Biochemist: The target is a cation efflux protein cytoplasmic domain-containing protein from an Atribacteria bacterium, and the binder is an antibody Fv.

Target sequence: MGIVVSLVIFHTTYSILKVSVSTLIGEEPSEDFKAEIRKIVATTVSGDVKLHHLHSHKYGDNRELTFHIRLPADMRLEDAHRITEELEKKIKDKKNIETTIHIEPIVAKKK

Starting design: VH: EVKLHQSGAELVNPGASVKISCKAPGYTSTFYYVEWVKQRPGHGLEWIGEIIVVVGYTNYNEKFKDKATFTADTSSNTAYMQLSSLTSDDSAVYYCAKAGFLYWGQGTTVTVSS VL: DIELTQSPSSMYASLGERVTITCKASQDIDDWFNWFQQKPGKSPKTLIYHTSILNDGVPSRFSGSGSGQDYSLIISSLEFEDMGIYYCLQHESDDYTFGGGTKLELK

Backbone model:
């Protein structure tokens, strides 16, 4: 009796953890959705920021979006932050989705 | 639809300078990237470089580093490209573009007299 | 610099034909790739960005594909208004490069 109950508990715990990890990893959005987001970004900052690694995941009752952009390595941190804030605001306004943006540097040419 | 408006055609003497404007009406973004492109008669497109209008950050194609200078006026949403020490090789149509080339200006023809 | 080799440099095609224009990069450009159309006396018009995404107002007969170094623009059924010069662009590097162009003419 105790052995069977213990095995059921372990199986249930494993199943819950598996689902929880899957939820936290995030999901690959549709190509149509990615295209919509790329267009919003392109029109918002009016530049080529090379949006990539676009993922969505549920966070409680909300959906959250994450992606990467590339900005010049010698850009002031304040300016890079303002760009991400403008993008996050525009995506919130147009899609009602909270967004987290990861910045990657573009190394300036040395000549 | 956002349209870019460029300054009018220029006829200039060799050795002179010219300044081309590119204006985006009604745009309020914190940052504009404006791309500049050259097209000589009967030739393809060449990328000159880009500017982030709000902060004045510039990135030049090495070929044009000593030829072109980008500036901007954020209060008027206007970007400028100055071409210096003009020669006949600089006779071309010059375009501005923004939003990763999604929107293009109408072009500015520069003719360097010989 | 990343070189783009665009093929063919010119071609003739009949109305209703399927047209394919190719562009090969000298190195992997990770899908940062655009296609443009230019008609005589006009500015370039963006057809495709990020390899395969149609720009607003572009007819669905246009499509783009590719990865790595090899990219294609396809017109599924050629129309008269599609005549002009087509250019590819890579913007993976911080020095953007255009292809040499493809002139598309009516047969």
């Amino acid at each position: 009796m105790g052995i069977v109950v213990s095995l059921v508990i372990f199986h249930t715990t494993y199943s819950i953890l598996k689902v929880s990890v899957s939820t936290l990893i995030g999901e690959e959005p549709s190509e149509d959705f990615k295209a919509e987001i790329r267009k919003i970004v392109a029109t918002t900052v009016s530049g080529d920021v090379k949006l990539h690694h676009l993922h969505s995941h549920k966070y409680g009752d909300n959906r959250e979006l994450t992606f990467h952009i590339r900005l010049p390595a010698d850009m002031r941190l304040e300016d890079a932050h303002r760009i991400t804030e403008e993008l996050e605001k525009k995506i919130k306004d147009k899609k009602n989705i909270e967004t987290t943006i990861h910045i990657e540097p573009i190394v300036a040419k040395k000549k | 639809e956002v349209k870019l408006h460029q300054s009018g055609a220029e006829l200039v003497n060799p050795g002179a300078s010219v300044k081309i404007s590119c204006k985006a009406p009604g745009y309020t973004s914190t940052f504009y990237y404006v791309e500049w492109v050259k097209q000589r008669p009967g030739h393809g497109l060449e990328w000159i470089g880009e500017i982030i209008v709000v902060v004045g950050y510039t990135n030049y194609n090495e070929k044009f580093k000593d030829k072109a200078t980008f500036t901007a006026d954020t209060s008027s949403n206007t970007a400028y490209m100055q071409l210096s020490s003009l020669t006949s090789d600089d006779s071309a149509v010059y375009y501005c573009a923004k939003a990763g080339f999604l929107y293009w200006g109408q072009g500015t023809t520069v003719t360097v007299s010989s | 610099d990343i070189e783009l080799t665009q093929s063919p440099s010119s071609m003739y095609a009949s109305l209703g034909e399927r047209v394919t224009i190719t562009c090969k990069a000298s190195q992997d450009i990770d899908d940062w790739f655009n296609w443009f159309q230019q008609k005589p006396g006009k500015s370039p018009k963006t057809l495709i960005y990020h390899t395969s995404i149609l720009n607003d107002g572009v007819p669905s007969r246009f499509s783009g594909s590719g990865s790595g170094q090899d990219y294609s623009l396809i017109i599924s059924s050629l129309e008269f208004e599609d005549m002009g010069i087509y250019y590819c662009l890579q913007h993976e590097s911080d020095d953007y490069t255009f292809g040499g162009g493809t002139k598309l003419e009516l047969k």

How does the antibody sit?

Structural biologist: It straddles the target's loop from V45 to L51, numbering each chain sequentially. Heavy-chain Y33 and A99 hydrogen-bond to the backbone of target S46, while light-chain H91 holds target D48 and K50. Heavy-chain F31 rests against target R82 and I83, and light-chain D56 and D95 form salt bridges with target K39 and K109. All structures and binding outcomes here are computed predictions, not measurements.

Biochemist: What does heavy-chain Y33→Q do?

Structural biologist: Predicted affinity is higher, so this mutant becomes the template for further substitutions. Glutamine gives up tyrosine's packing against target S46, keeps the backbone bond there, and adds a hydrogen bond to the target's D48 backbone. A flexible amide probably suits this loop's exposed peptide groups.

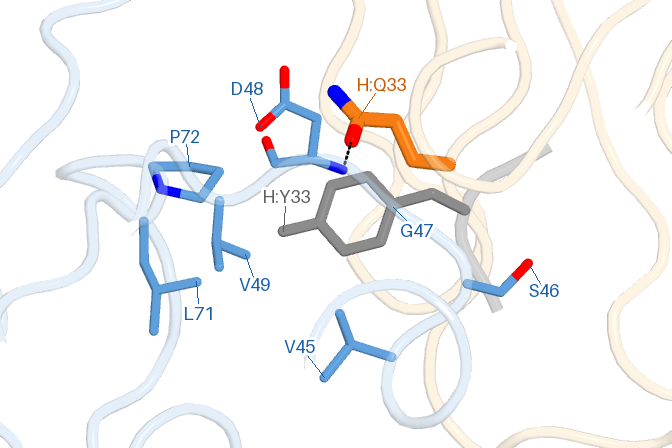
Heavy-chain Y33→Q, with the old side chain gray, the new one orange, and target residues including S46, G47 and D48 blue. Throughout, dashed lines are the polar contacts of just the one model drawn; only those that persist from model to model count as bonds in the text.

Biochemist: And heavy-chain S29→V?

Structural biologist: Predicted binding is about the same, and the template stays. Valine loses serine's hydrogen bond to the target's T44 backbone, which suggests that bond contributes little.

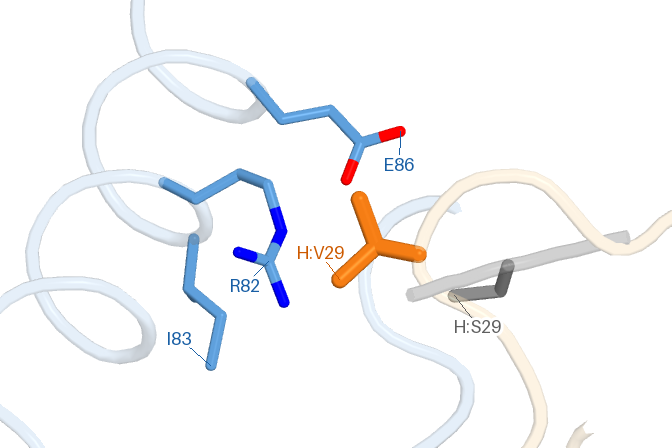
Heavy-chain S29→V near target R82, I83 and E86, with the old binder overlaid on the new pose.

Biochemist: What about light-chain H91→Q + Y96→E?

Structural biologist: Predicted binding is far weaker, so both are dropped. The histidine's hydrogen bond to target D48 disappears, as does the tyrosine's to target K50. Glutamate may also repel the target's aspartate, but these effects cannot be separated.

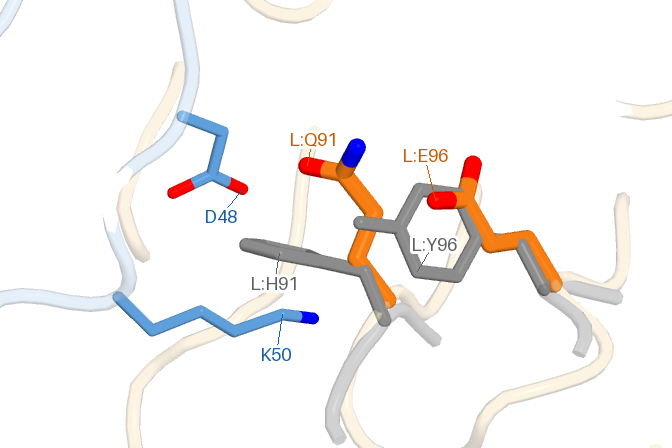
Light-chain H91→Q + Y96→E beside target D48 and K50.

Biochemist: How does light-chain I53→Y fare?

Structural biologist: Predicted affinity hardly moves, and isoleucine stays. Tyrosine still touches target A35 and adds a hydrogen bond to target E31 and packing against R38. Light-chain H50 loses its hydrogen bond to that arginine, perhaps offsetting the gain.

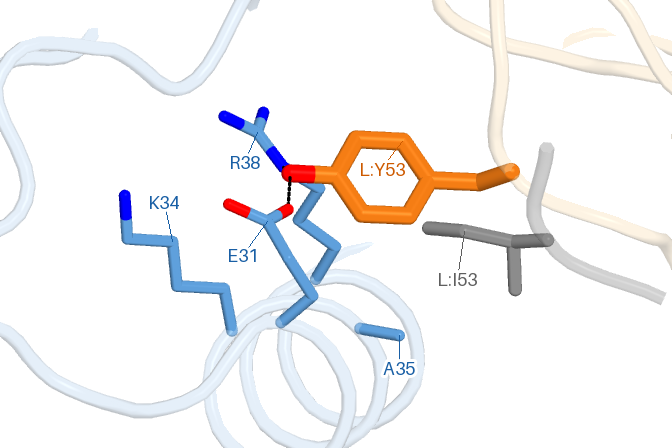
Light-chain I53→Y with target E31, A35 and R38.

Biochemist: Heavy-chain T58→A + light-chain D95→E?

Structural biologist: Predicted binding is essentially unchanged, so neither is kept. The heavy-chain position has no stable target contact either way, and glutamate, like aspartate in this template, only grazes target K109.

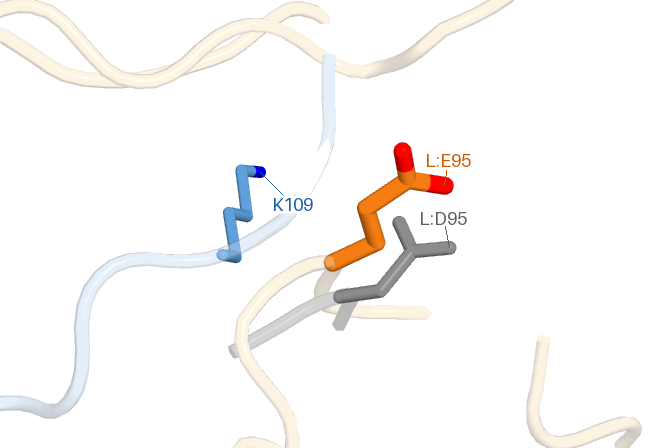
Light-chain D95→E near target K109.

Biochemist: What happens with heavy-chain Q33→H + A99→L?

Structural biologist: Predicted affinity is lower, and the template stands. Histidine still meets target G47 but loses glutamine's hydrogen bonds to the target's S46 and D48 backbone. Leucine, like alanine, lies against target S46 and probably offers little compensation.

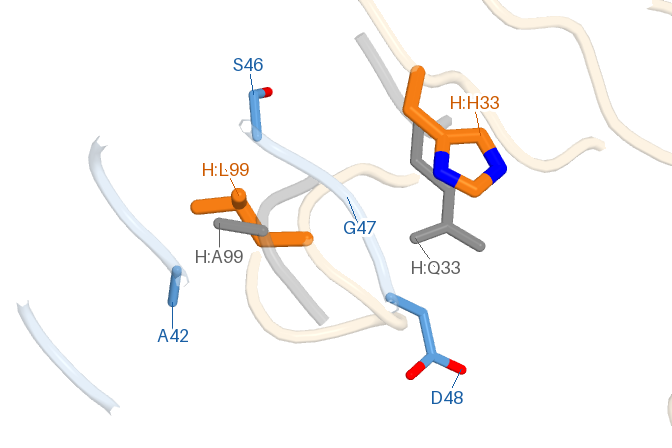
Heavy-chain Q33→H + A99→L around target A42, S46, G47 and D48.

Biochemist: And light-chain H91→R alone?

Structural biologist: Predicted binding is weaker, so histidine stays. Arginine trades the hydrogen bond with target D48 for a salt bridge, while light-chain Y96 loses its bond to target K50. Fit seems to matter more here than complementary charge.

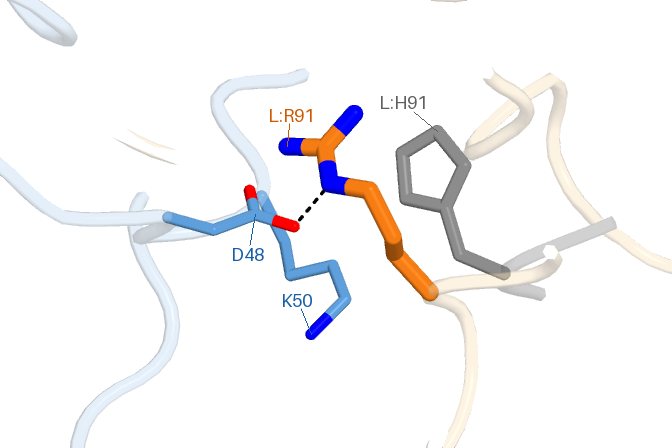
Light-chain H91→R beside target D48 and K50.

Biochemist: What does light-chain D94→W give?

Structural biologist: Lower predicted affinity, and it is set aside. Aspartate lies against target K109, whereas tryptophan reaches target P72 and I106. Light-chain H50 also loses its hydrogen bond to target R38, so the large ring may shift the antibody's seating.

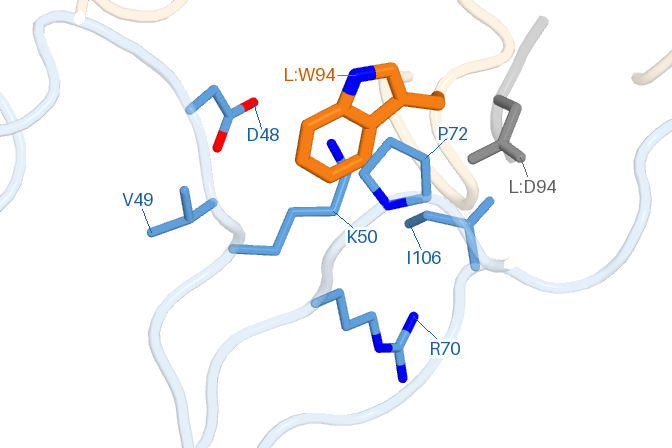
Light-chain D94→W near target K50, P72 and I106, with the old binder overlaid on the new pose.

Biochemist: How about heavy-chain Y57→R + A99→N?

Structural biologist: Predicted binding is stronger, making this the template. Where tyrosine rested on target P72, arginine forms a salt bridge with target D74, hydrogen-bonds to the target's I106 backbone and touches its A108. Asparagine keeps alanine's contact with target S46 and adds hydrogen bonds to the backbone of target A42 and V45. Both find plausible polar partners, so either or both could be responsible.

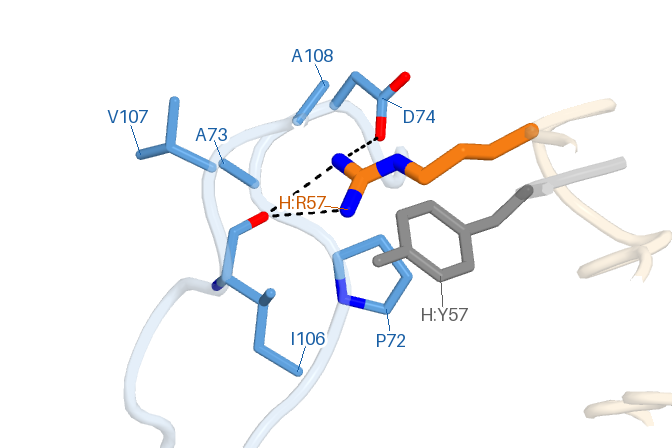
Heavy-chain Y57→R with target P72, D74, I106 and A108.

Biochemist: Heavy-chain Y32→A + light-chain Y96→T?

Structural biologist: Predicted affinity is similar, and neither is adopted. In this template the heavy-chain tyrosine only brushes target S46, and the light-chain one target D48 and K50. Alanine remains marginal and threonine makes no lasting contact, so there is apparently little to lose.

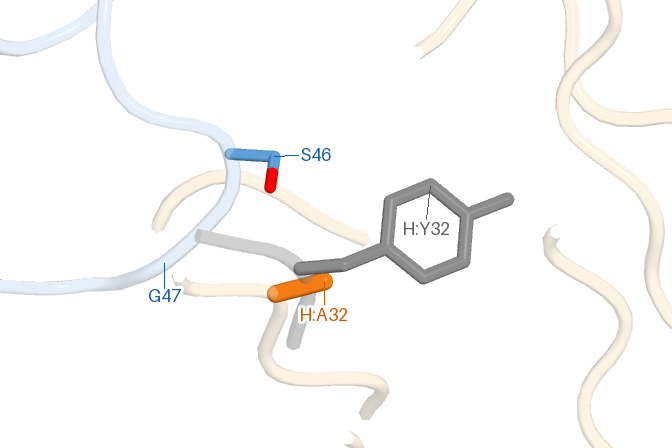
Heavy-chain Y32→A beside target S46 and G47.

Biochemist: What about light-chain I53→V + H91→G?

Structural biologist: This mutant has weaker predicted binding and is discarded. Valine preserves the packing against target A35 and R38, but glycine loses the hydrogen bond to target D48. Although light-chain W32 picks up that aspartate, the missing histidine is the likelier cause.

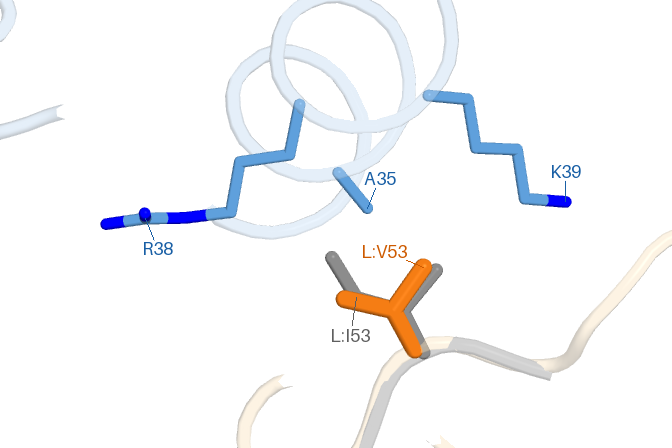
Light-chain I53→V with target A35, R38 and K39.

Biochemist: And heavy-chain G100→R + light-chain I53→V?

Structural biologist: Predicted affinity is far lower, and the template is retained. The mutant cannot be placed reliably on the target, so there are no new contacts to interpret. The glycine sits at the edge of target D48, where arginine may lack room, but that is conjecture.

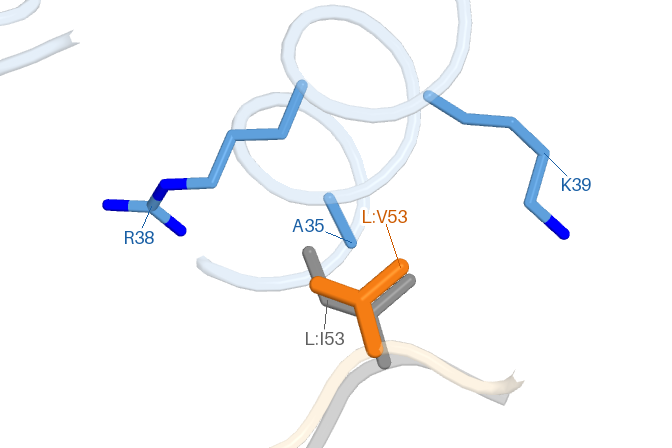
Light-chain I53→V near target A35, R38 and K39.

Biochemist: What comes of heavy-chain F31→Y + G100→A?

Structural biologist: Predicted affinity is higher, and both enter the template. Tyrosine keeps phenylalanine's packing against target G47, V49, P72, M75 and I83, though it loses contact with the target's V45, S46 and L71. Alanine settles against target D48, which glycine scarcely reaches. Its methyl group may fill a small gap, but neither substitution is tested alone.

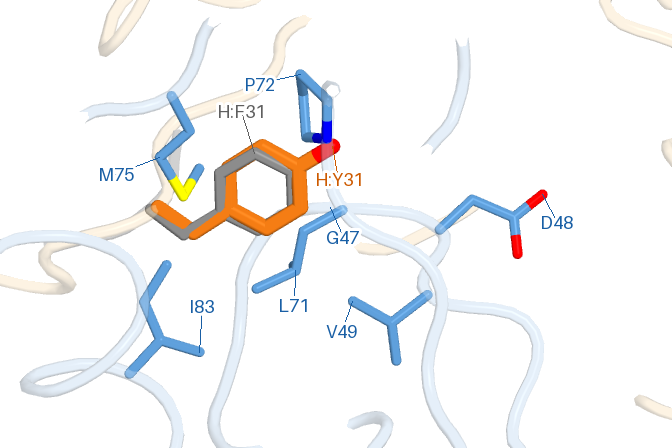
Heavy-chain F31→Y among target V49, P72, M75 and I83.

Biochemist: Heavy-chain V55→H + light-chain Y49→E?

Structural biologist: Predicted binding is weaker, so neither carries forward. Histidine loses valine's contact with target P72, and glutamate loses tyrosine's with target K39. The salt bridge between heavy-chain R57 and target D74 also goes, and any of these losses could contribute.

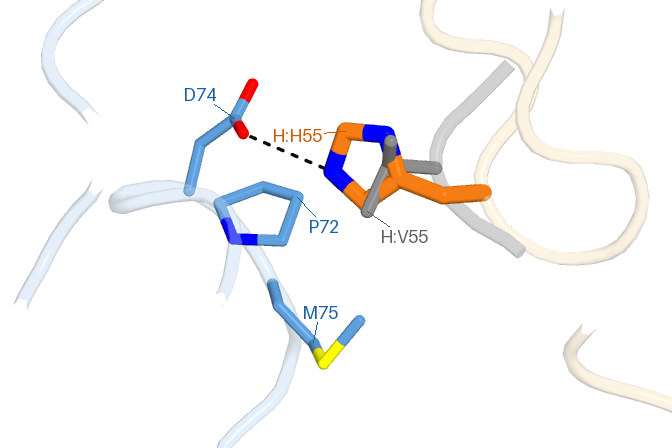
Heavy-chain V55→H beside target P72, D74 and M75.

Biochemist: How does heavy-chain V54→I do?

Structural biologist: Predicted affinity stays level, and valine remains. The longer isoleucine rests against target D79, which valine only skims, but hydrogen bonds around target S46 rearrange, possibly cancelling any benefit.

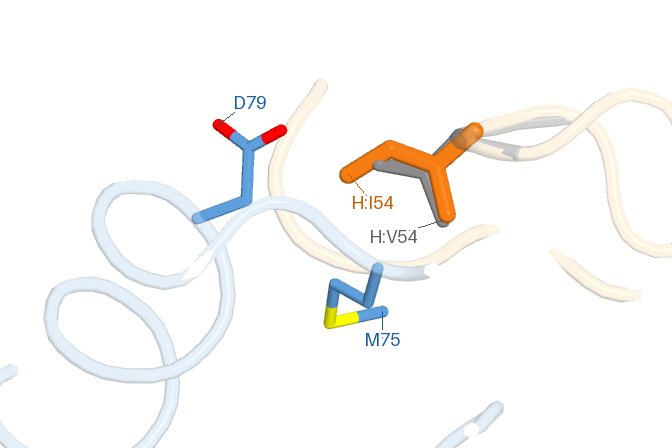
Heavy-chain V54→I near target M75 and D79.

Biochemist: What about heavy-chain R57→P + Y103→H?

Structural biologist: Predicted affinity is lower, so the template holds. Proline forfeits all of arginine's contacts, including the salt bridge with target D74 and the bond to the target's I106 backbone. Histidine loses only tyrosine's faint contact with target T43, so the proline probably matters more.

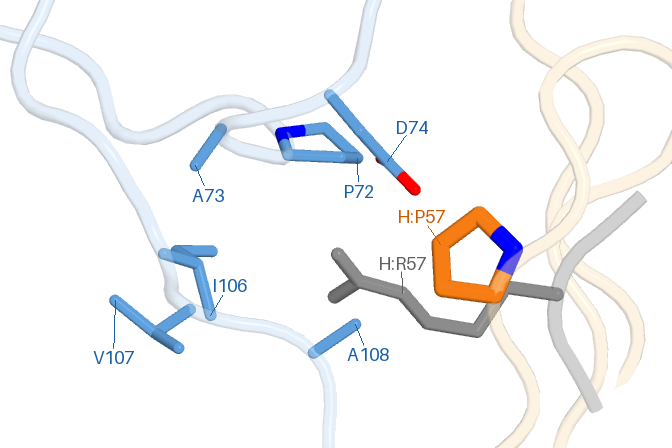
Heavy-chain R57→P near target P72, D74, I106 and A108.

Biochemist: And heavy-chain V54→I + light-chain E92→Y?

Structural biologist: Predicted binding is comparable, leaving the template as it is. Isoleucine reaches target D79 as before, while tyrosine, like glutamate, hardly meets target K50.

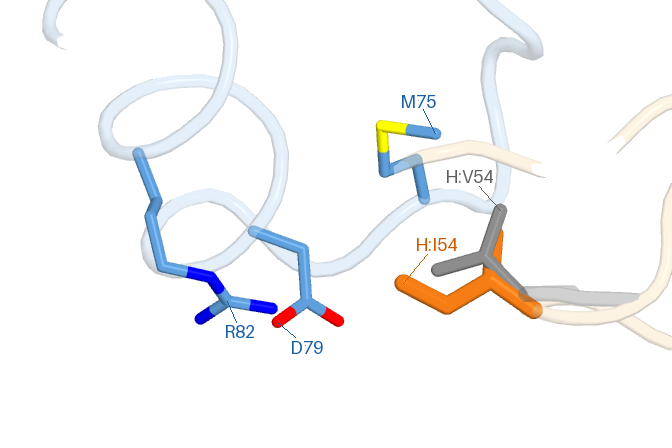
Heavy-chain V54→I with target M75, D79 and R82.

Biochemist: Which design is best overall?

Structural biologist: The one carrying heavy-chain F31→Y + Y33→Q + Y57→R + A99→N + G100→A, with the light chain unchanged. Its predicted binding is far stronger than the starting design's, and its interface is modelled with confidence.

Final design: VH: EVKLHQSGAELVNPGASVKISCKAPGYTSTYYQVEWVKQRPGHGLEWIGEIIVVVGRTNYNEKFKDKATFTADTSSNTAYMQLSSLTSDDSAVYYCAKNAFLYWGQGTTVTVSS VL: DIELTQSPSSMYASLGERVTITCKASQDIDDWFNWFQQKPGKSPKTLIYHTSILNDGVPSRFSGSGSGQDYSLIISSLEFEDMGIYYCLQHESDDYTFGGGTKLELK

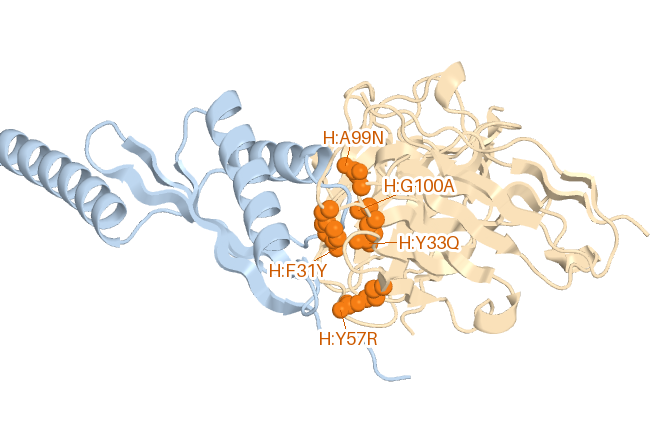
The final complex, with the target pale blue, the binder pale orange, and side chains that differ from the start as orange spheres.

Biochemist: So what does this target want from a binder?

Structural biologist: The predictions favor a close polar fit around the target's S46 to K50: amides at heavy-chain 33 and 99, a small alanine at heavy-chain 100, and light-chain H91 bonding to target D48. Alongside, they favor an aromatic ring at heavy-chain 31 and valine at heavy-chain 55 against target P72 and M75, with heavy-chain R57 reaching target D74. They disfavor replacing light-chain H91 or putting tryptophan at light-chain 94. Proline at heavy-chain 57 and arginine at heavy-chain 100 also look best avoided, though these preferences, like several others, rest on paired substitutions.